Interviewer: The starting design is a nanobody against the DNA repair protein RecO from Chloroflexota.

The target sequence is: MSDPREYQTEAVVIKKTKLGEADSILTFFTPRLGKIQGFAKSLRKPKSKMAGHLELLTHSTVSFSRGRNLDTITGAQTIDAFIPLKNDLWLMSCGLYIIELVHQFTAEHQENYGLFQLMLETLTRLCQAENKELVLRYFELHLLESAGYRPQLRQCVACHKALEQTTNYFSPAAGGILCPDCNLNHPFSYPLSLNAQKVLRVLQNDDYSAADRVKIDAVLGREMENVIGGYLKYLLEKEVKSAAWLDTLREQRLQFKRNA

The starting binder is: EVQLVESGGGLVQAGGSLRLSCAASGFTVSDSLMGWYRQAPGKQRVVVASIGEVGTTGYANSVKGRFTISRDNAKNTVYLQMNSLKPEDTAVYYCARQQFYGDRGTVSWGQGTQVTVSS

Co-folded model of the target and the binder:
């Protein structure tokens, strides 16, 4: 009597795959079971009682019956649908970007409660925040930390000396900032303004309430987005999947830029 | 199909100035990390100047104050203004578009333009 045949968990729907005319395979991120999948019979039929509770970006209590290869979803009840995200094309794109990053940086069945809480907090913040750029940059940096890719922002990642208060260089391959001398032979680095360095350190080291006080103008916001985005794309190409998936992430980022 | 075409190189006396141009096609220069590199005979290719997507610039210490990277988005062109040239600036100069994806990333290079600084 070690494994119950039925179980229930909070979950956020992070991916849906159609199966035939009416069925679906759903991927969930959960607080205690990690990333799991379930089969949803007849989900796309008009009379489905579960369809609304199992939309992408929906936080629900989800019930499962264990199967040999794939568990079956037997019930769902919405906790939070994040409706403001779903009523705005740009915010919807941000939400989809967040759950895609969670999906790509997590392994199946590996518990990560902190990332689950970060994901929920981020979706909530996007529904409410005036400074949506700050919300995204904060999420990205803390996702990187959760995944073991916390960038070095206080000292040169090559020579380990303290960084001077000047333009330095962010290197995705090195996972941190290079001083000008160490950057000479490093063709894959972003020049990073002093203000961007200061704000990134605040976002990385402070809780959200303290970080939320930082004002980010449009130029600084784009600079940070490009540098963090470059690091994320580098890691996903190196660590995760084929160039085709990378192209999908690039398309989402381009749509986000045009709409922002 | 990405293309980068450098121009503006040549022979100049020490203390003189040159302006290099890099005409780009197949992408928008303001959506990319662009840079100027140089390679002296028998030496490694090294970064001289770079410009980020929002215009943040960076320079090698050996050229700070003498060289300026800039771009003209309407012409899709990146420039390197080189002042107070020294014989040690003699090199082939390359325009580059840099993408930081994968183990090696993807760098698109121009053909290079020779700069020779006589003493």
């Amino acid at each position: 009597m070690s494994d119950p045949r039925e179980y229930q968990t909070e979950a956020v729907v992070i991916k849906k795959t159609k199966l035939g005319e009416a069925d679906s395979i759903l991927t969930f991120f959960t607080p205690r079971l990690g990333k799991i999948q379930g089969f949803a019979k007849s989900l796309r039929k008009p009379k489905s009682k579960m369809a609304g509770h199992l939309e992408l970006l929906t936080h629900s209590t989800v019930s499962f019956s264990r199967g040999r290869n794939l568990d079956t979803i037997t019930g769902a009840q919405t906790i939070d649908a994040f409706i403001p995200l779903k009523n705005d094309l740009w915010l919807m794109s941000c939400g989809l970007y967040i759950i895609e990053l969670v999906h790509q940086f997590t392994a199946e069945h590996q518990e990560n409660y902190g990332l689950f809480q970060l994901m929920l907090e981020t979706l909530t913040r996007l529904c409410q925040a005036e400074n949506k750029e700050l919300v995204l940059r904060y999420f990205e940096l803390h996702l990187l930390e959760s995944a073991g890719y916390r960038p070095q922002l206080r000292q040169c990642v090559a020579c380990h000396k303290a960084l001077e208060q000047t333009t330095n260089y962010f290197s995705p391959a090195a996972g941190g900032i290079l001083c000008p001398d160490c950057n000479l032979n490093h063709p894959f680095s972003y020049p990073l303004s002093l203000n961007a360095q200061k704000v990134l350190r605040v976002l990385q080291n402070d809780d959200y309430s303290a970080a939320d006080r930082v004002k980010i103008d449009a130029v600084l916001g784009r600079e940070m987005e490009n540098v963090i985005g470059g690091y994320l794309k580098y890691l996903l190409e190196k660590e995760v999947k084929s160039a085709a998936w990378l192209d999908t992430l690039r398309e989402q980022r381009l749509q986000f830029k045009r709409n922002a | 199909e990405v293309q980068l075409v450098e121009s503006g190189g040549g022979l100049v006396q020490a203390g003189g100035s040159l302006r290099l141009s890099c005409a780009a096609s197949g992408f928008t220069v303001s959506d990319s990390l662009m840079g100027w590199y140089r390679q002296a005979p028998g030496k490694q290719r090294v970064v001289v100047a770079s410009i980020g997507e929002v215009g943040t610039t960076g320079y090698a210490n050996s050229v700070k104050g003498r060289f300026t990277i800039s771009r003209d988005n309407a012409k899709n062109t990146v420039y390197l203004q080189m002042n107070s040239l020294k014989p040690e600036d003699t090199a082939v100069y390359y325009c580059a578009r840099q993408q930081f994806y994968g183990d090696r990333g993807t760098v698109s290079w121009g053909q290079g333009t020779q700069v020779t600084v006589s003493s």

How does it sit on the target?

Designer: Every structure and binding effect here is computed, not measured. Numbering is sequential along each chain, without an antibody scheme.

The binder centres on the target stretch from Leu184 to Ser193. Leu33 in CDR1 and Ser50 and Thr56 in CDR2 surround target Pro191, while Val54 and Thr56 reach the target helix carrying Glu223. In CDR3, Gln98 hydrogen-bonds to the backbone of target Pro187, and Phe100 and Val107 lie against target Phe188. The framework contributes too, with Tyr37 against target Pro187 and Val47 bonded backbone to backbone with target Leu184. Each step is compared with the baseline, the best design so far.

Interviewer: Would V54F count as an affinity-maturing mutation?

Designer: No, predicted affinity falls sharply. Binder Val54 rests against target Arg222 and Glu223, and with phenylalanine there is no reliable pose. The helix surface may leave room for a small branched side chain but not a ring.

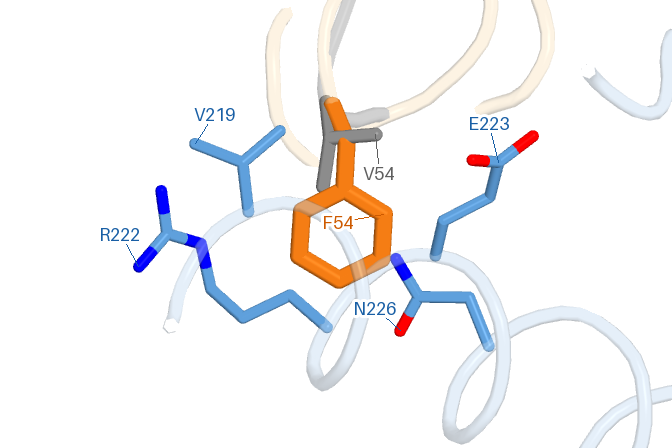
V54F is overlaid on the earlier pose near target Arg222 and Glu223, with the old side chain gray, the new one orange and target residues blue. Each close-up shows one of several predicted models, with close polar atoms joined by dashes; some don't hold up in repeat predictions, and the text doesn't count them.

Interviewer: Does D103S bind more poorly than the baseline?

Designer: No, it is predicted to bind more strongly, and it joins the baseline. Neither aspartate nor serine at this CDR3 position keeps a consistent contact with the target, so the contacts don't explain the gain.

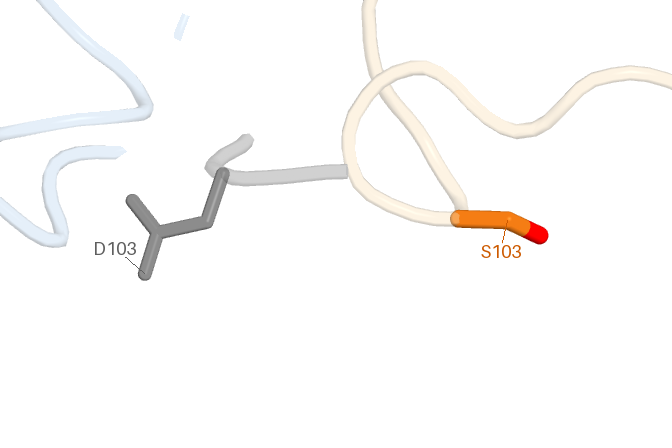
D103S is shown with the old binder overlaid on the new pose and no target residue near enough to draw.

Interviewer: How would Q98F change engagement with the target?

Designer: It greatly weakens modelled engagement. In this baseline, binder Gln98 lies against target Phe188, and the variant cannot be placed with confidence. Phenylalanine might seem a natural partner for that ring, but it is bulkier and lacks the amide that can bond to the nearby target backbone.

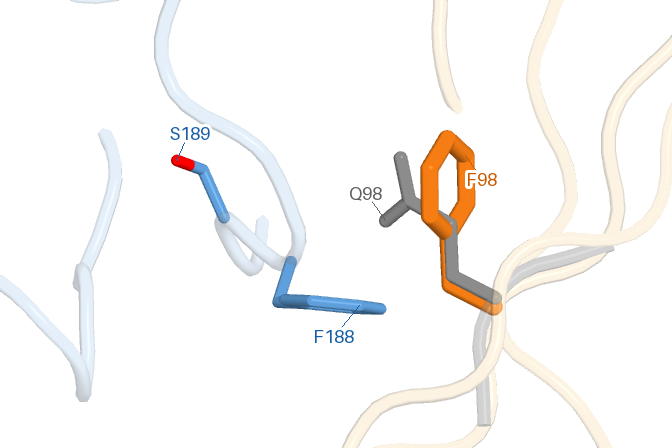
Q98F is overlaid on the earlier pose beside target Phe188 and Ser189.

Interviewer: What is your best estimate for L33F: does it strengthen, weaken or preserve binding?

Designer: It weakens binding severely, by this prediction. Binder Leu33 fits against target Tyr190 and Pro191, and no convincing pose survives the swap. A rigid ring is probably too large so close to the target strand.

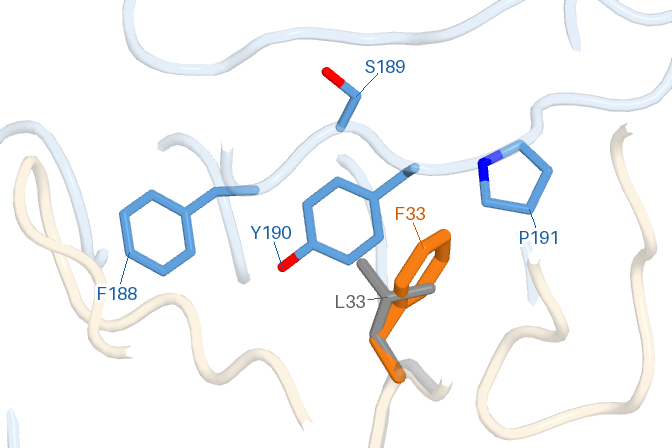
L33F is overlaid on the earlier pose near target Ser189, Tyr190 and Pro191.

Interviewer: Is G58L favourable for binding?

Designer: No, it is predicted to be very unfavourable. Gly58 in CDR2 only grazes target Thr167, Tyr169 and Pro191, and the leucine variant has no dependable placement. Light contact need not mean spare room: glycine may be what lets the backbones approach.

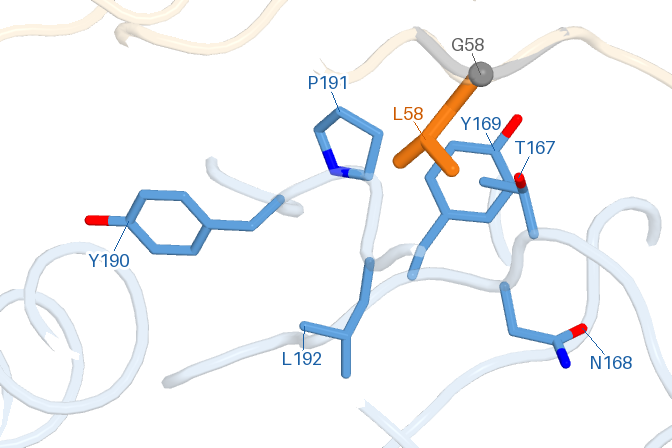
G58L is overlaid on the earlier pose among target Thr167, Tyr169 and Pro191.

Interviewer: In the model, does L33Q tighten or loosen the complex?

Designer: It tightens the modelled complex and is carried forward with D103S. Binder Gln33 still lies against target Pro191 and adds a hydrogen bond to the backbone of target Ser189. A slender side chain with a polar tip seems to suit this exposed backbone.

Elsewhere, binder Gln44 gains a hydrogen bond to target Asn185, the binder backbone at Thr57 gains one to target Thr167, and binder Ser103 meets target Tyr234. Binder Tyr101 gives up its packing with target Lys233 and Glu237.

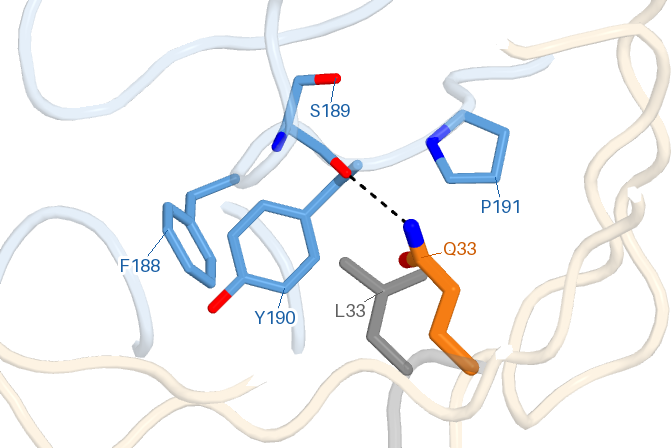
L33Q is shown with target Phe188, Ser189, Tyr190 and Pro191.

Interviewer: Would G58F mature affinity?

Designer: No, it erodes predicted affinity heavily. Binder Gly58 skims target Thr167 and Tyr169, and phenylalanine leaves the pose uncertain, as leucine does. Both results suggest tight space or a backbone shape that needs glycine.

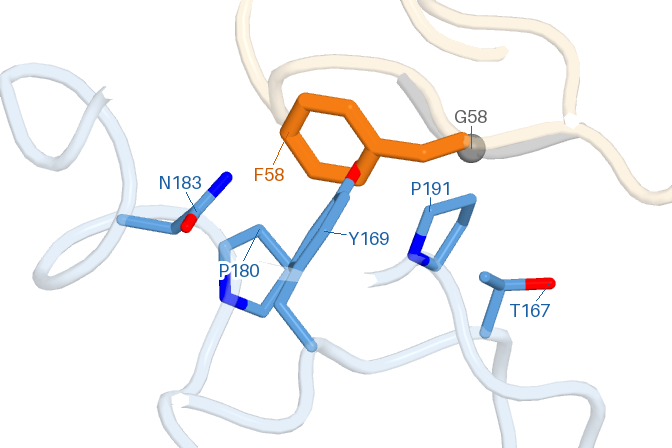
G58F is overlaid on the earlier pose near target Thr167, Tyr169 and Pro191.

Interviewer: Is the Q98A variant a poorer binder than the baseline?

Designer: Yes, far poorer in the prediction. Binder Gln98 here bonds to the backbone of target Pro187, while alanine gives no trustworthy pose. With both a small and a large nonpolar replacement faring badly, the missing amide is a likelier cause than crowding alone.

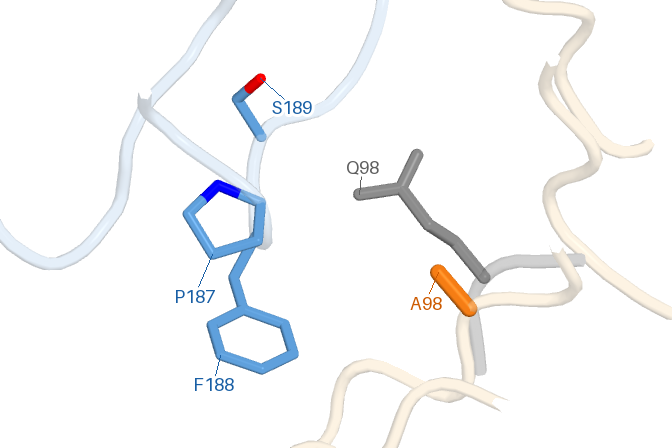
Q98A is shown beside target Pro187, Phe188 and Ser189.

Interviewer: How would T56D with G102V change engagement?

Designer: Together they weaken predicted engagement drastically. Binder Thr56 nestles against target Pro191, Ser193 and Glu223, hydrogen-bonding to the last, and Gly102 in CDR3 brushes target Lys233, Tyr234 and Glu237. The variant has no reliable pose. Aspartate could repel the glutamate, or valine could strain CDR3, but this step cannot separate the two.

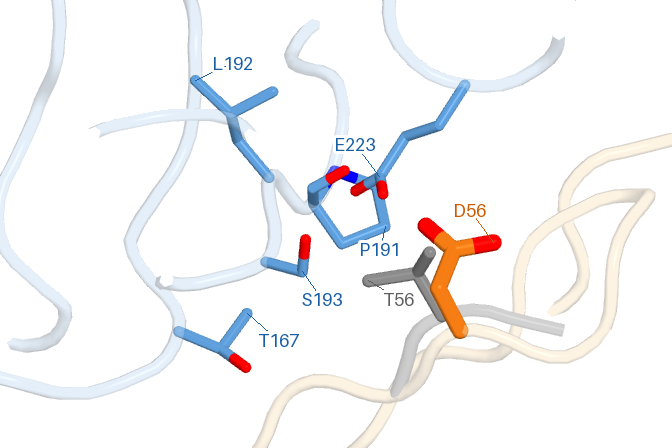
T56D is overlaid on the earlier pose near target Pro191, Ser193 and Glu223.

Interviewer: By your estimate, does T57A with Q99S strengthen, weaken or preserve binding?

Designer: The pair is expected to weaken it. In CDR2, the backbone bond from Thr57 to target Thr167 fades to a light touch with alanine. In CDR3, Gln99 grazes target Phe188, whereas serine makes no lasting contact. Alanine has the same backbone groups, so the lost bond may reflect a shifted loop, though either mutation could be responsible.

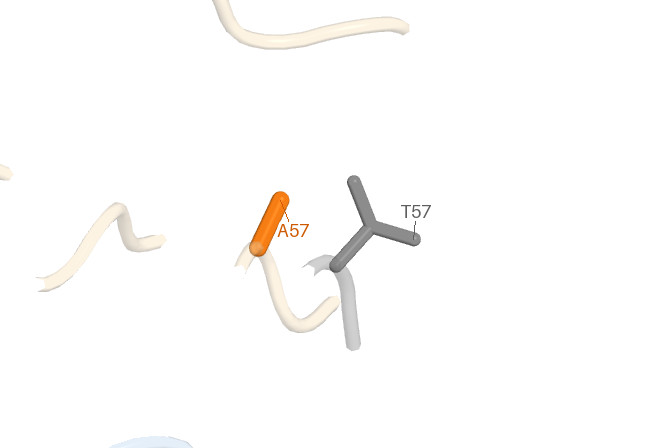
T57A is shown with no target residue close enough to draw.

Interviewer: Is Q33L with F100Y a favourable change?

Designer: No, it is computed to be unfavourable. Returning binder position 33 to leucine loses the bond to target Ser189 and loosens contact with target Pro191. Binder Phe100 lies along target Phe188, Ser189 and Tyr190, but tyrosine meets target Lys233 instead. Binder Thr57 also loses its bond to target Thr167, and binder Ser103 its contacts with target Glu237. The earlier L33Q step suggests leucine bears some of the cost; tyrosine's share is unclear.

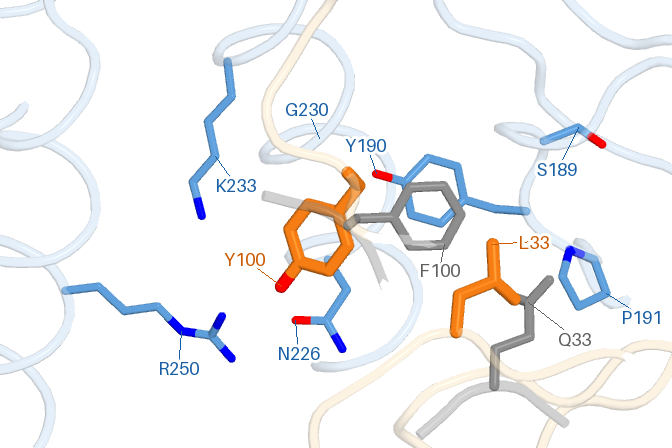
F100Y and Q33L are shown with target Ser189, Tyr190, Pro191 and Lys233.

Interviewer: Does G52S with F100M tighten or loosen the modelled complex?

Designer: The modelled complex tightens, and both mutations enter the baseline. In CDR2, Ser52 settles against target Pro191, which glycine hardly reaches. Binder Met100 keeps the contact with target Phe188 but not those with Ser189 and Tyr190. Serine may fill a small gap, and flexible methionine may fit the aromatic ring well, but neither can be credited alone.

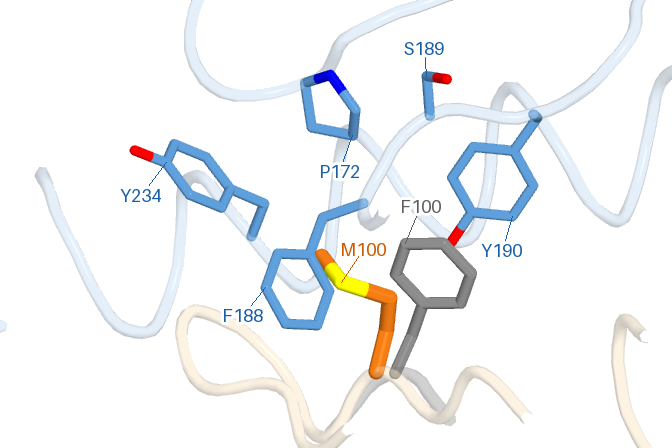
F100M is shown among target Pro172, Phe188, Tyr190 and Tyr234.

Interviewer: Would G102L be an affinity-maturing mutation?

Designer: No, predicted affinity declines. Binder Gly102 lightly touches target Lys233, Tyr234 and Glu237, and leucine only grazes the last. Neighbouring binder Ser103 loses its packing against target Tyr234 and Lys238. The added bulk seems to displace the loop from this helix without supplying a useful contact.

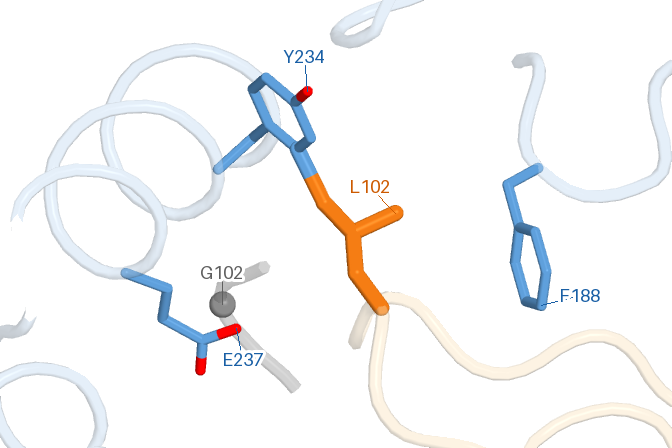
G102L is shown with the old binder overlaid on the new pose, near target Phe188, Tyr234 and Glu237.

Interviewer: Does T56V with R104K bind more poorly than the baseline?

Designer: No, predicted binding is comparable, and the baseline stays as it is. Binder Val56 keeps threonine's packing with target Pro191, Ser193 and Glu223, but loses the contact with target Leu192 and the hydrogen bond to the glutamate. In CDR3, Arg104 brushes target Glu237, while lysine has no stable partner. Binder Gln98 also stops packing against target Pro187. Valine resembles threonine in shape, so shape may matter more than the bond, unless the lysine offsets a loss.

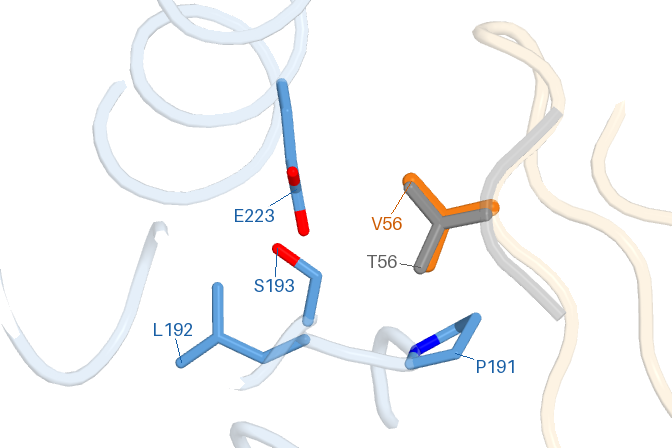
T56V is shown with target Pro191, Leu192, Ser193 and Glu223.

Interviewer: How would Q98F change engagement on the present baseline?

Designer: It again weakens predicted engagement greatly. Binder Gln98 now bonds to the target backbone at Pro187, Phe188 and Ser189. Phenylalanine retains only packing with target Phe188. Binder Gln44 also loses its bond to target Asn185, and binder Thr56 its packing with target Glu223. Ring contact apparently cannot replace those backbone bonds.

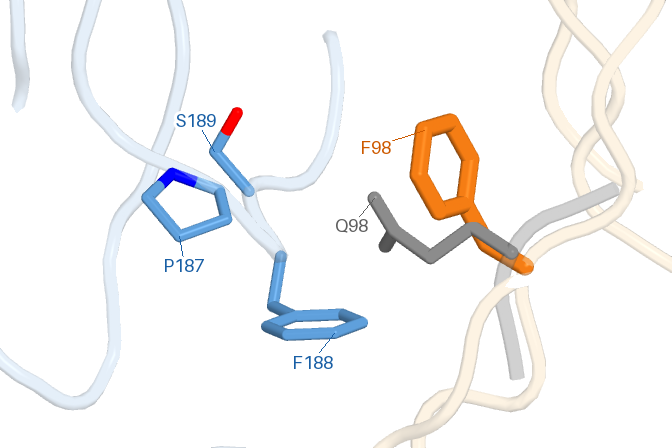
Q98F is shown beside target Pro187, Phe188 and Ser189.

Interviewer: Do you estimate that M100N with V107W strengthens, weakens or preserves binding?

Designer: It weakens predicted binding by a wide margin. Binder Met100 and Val107 both press against target Phe188, and neither replacement does: asparagine just reaches target Tyr190, and tryptophan keeps only target Pro187. Binder Gln98 loses its bond and packing with that proline as well. Uncovering the phenylalanine and disturbing the glutamine are plausible causes, though the two mutations' shares are unknown.

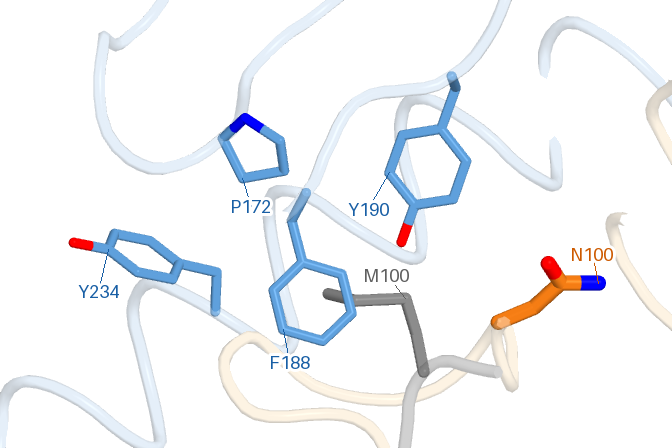
M100N is shown among target Pro172, Phe188, Tyr190 and Tyr234.

Interviewer: Which design ranks highest overall?

Designer: The one carrying L33Q, G52S, F100M and D103S. It is predicted to bind far better than the start, with a confidently modelled interface.

Its sequence is: EVQLVESGGGLVQAGGSLRLSCAASGFTVSDSQMGWYRQAPGKQRVVVASISEVGTTGYANSVKGRFTISRDNAKNTVYLQMNSLKPEDTAVYYCARQQMYGSRGTVSWGQGTQVTVSS

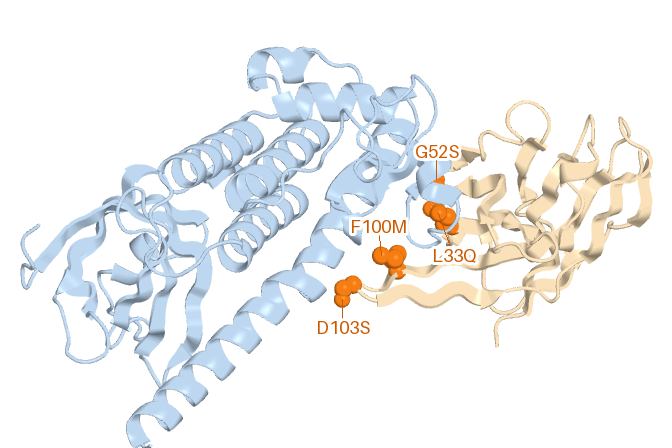
The whole final complex is shown with the target pale blue, the binder pale orange and the side chains that differ from the start as orange spheres.

Interviewer: What does this target want from a binder?

Designer: The predictions favour hydrogen bonds to the target backbone from Pro187 to Ser189, supplied by glutamines at binder positions 33 and 98. Around them they favour close packing of modest side chains: binder Met100 and Val107 against target Phe188, binder Ser52 and a threonine-shaped residue at 56 against target Pro191, and binder Val54 against the helix at target Glu223. Serine is preferred to aspartate at binder 103, which ends up beside target Tyr234, Glu237 and Lys238. Backbone bonds from binder Val47, Thr57 and Tyr59 extend the interface.

The predictions disfavour phenylalanine at binder positions 33, 54 and 98, bulky replacements for binder Gly58 and Gly102, and any loss of the Gln98 amide. Aspartate at 56, asparagine or tyrosine at 100 and tryptophan at 107 also deserve caution, although each appears only alongside another mutation.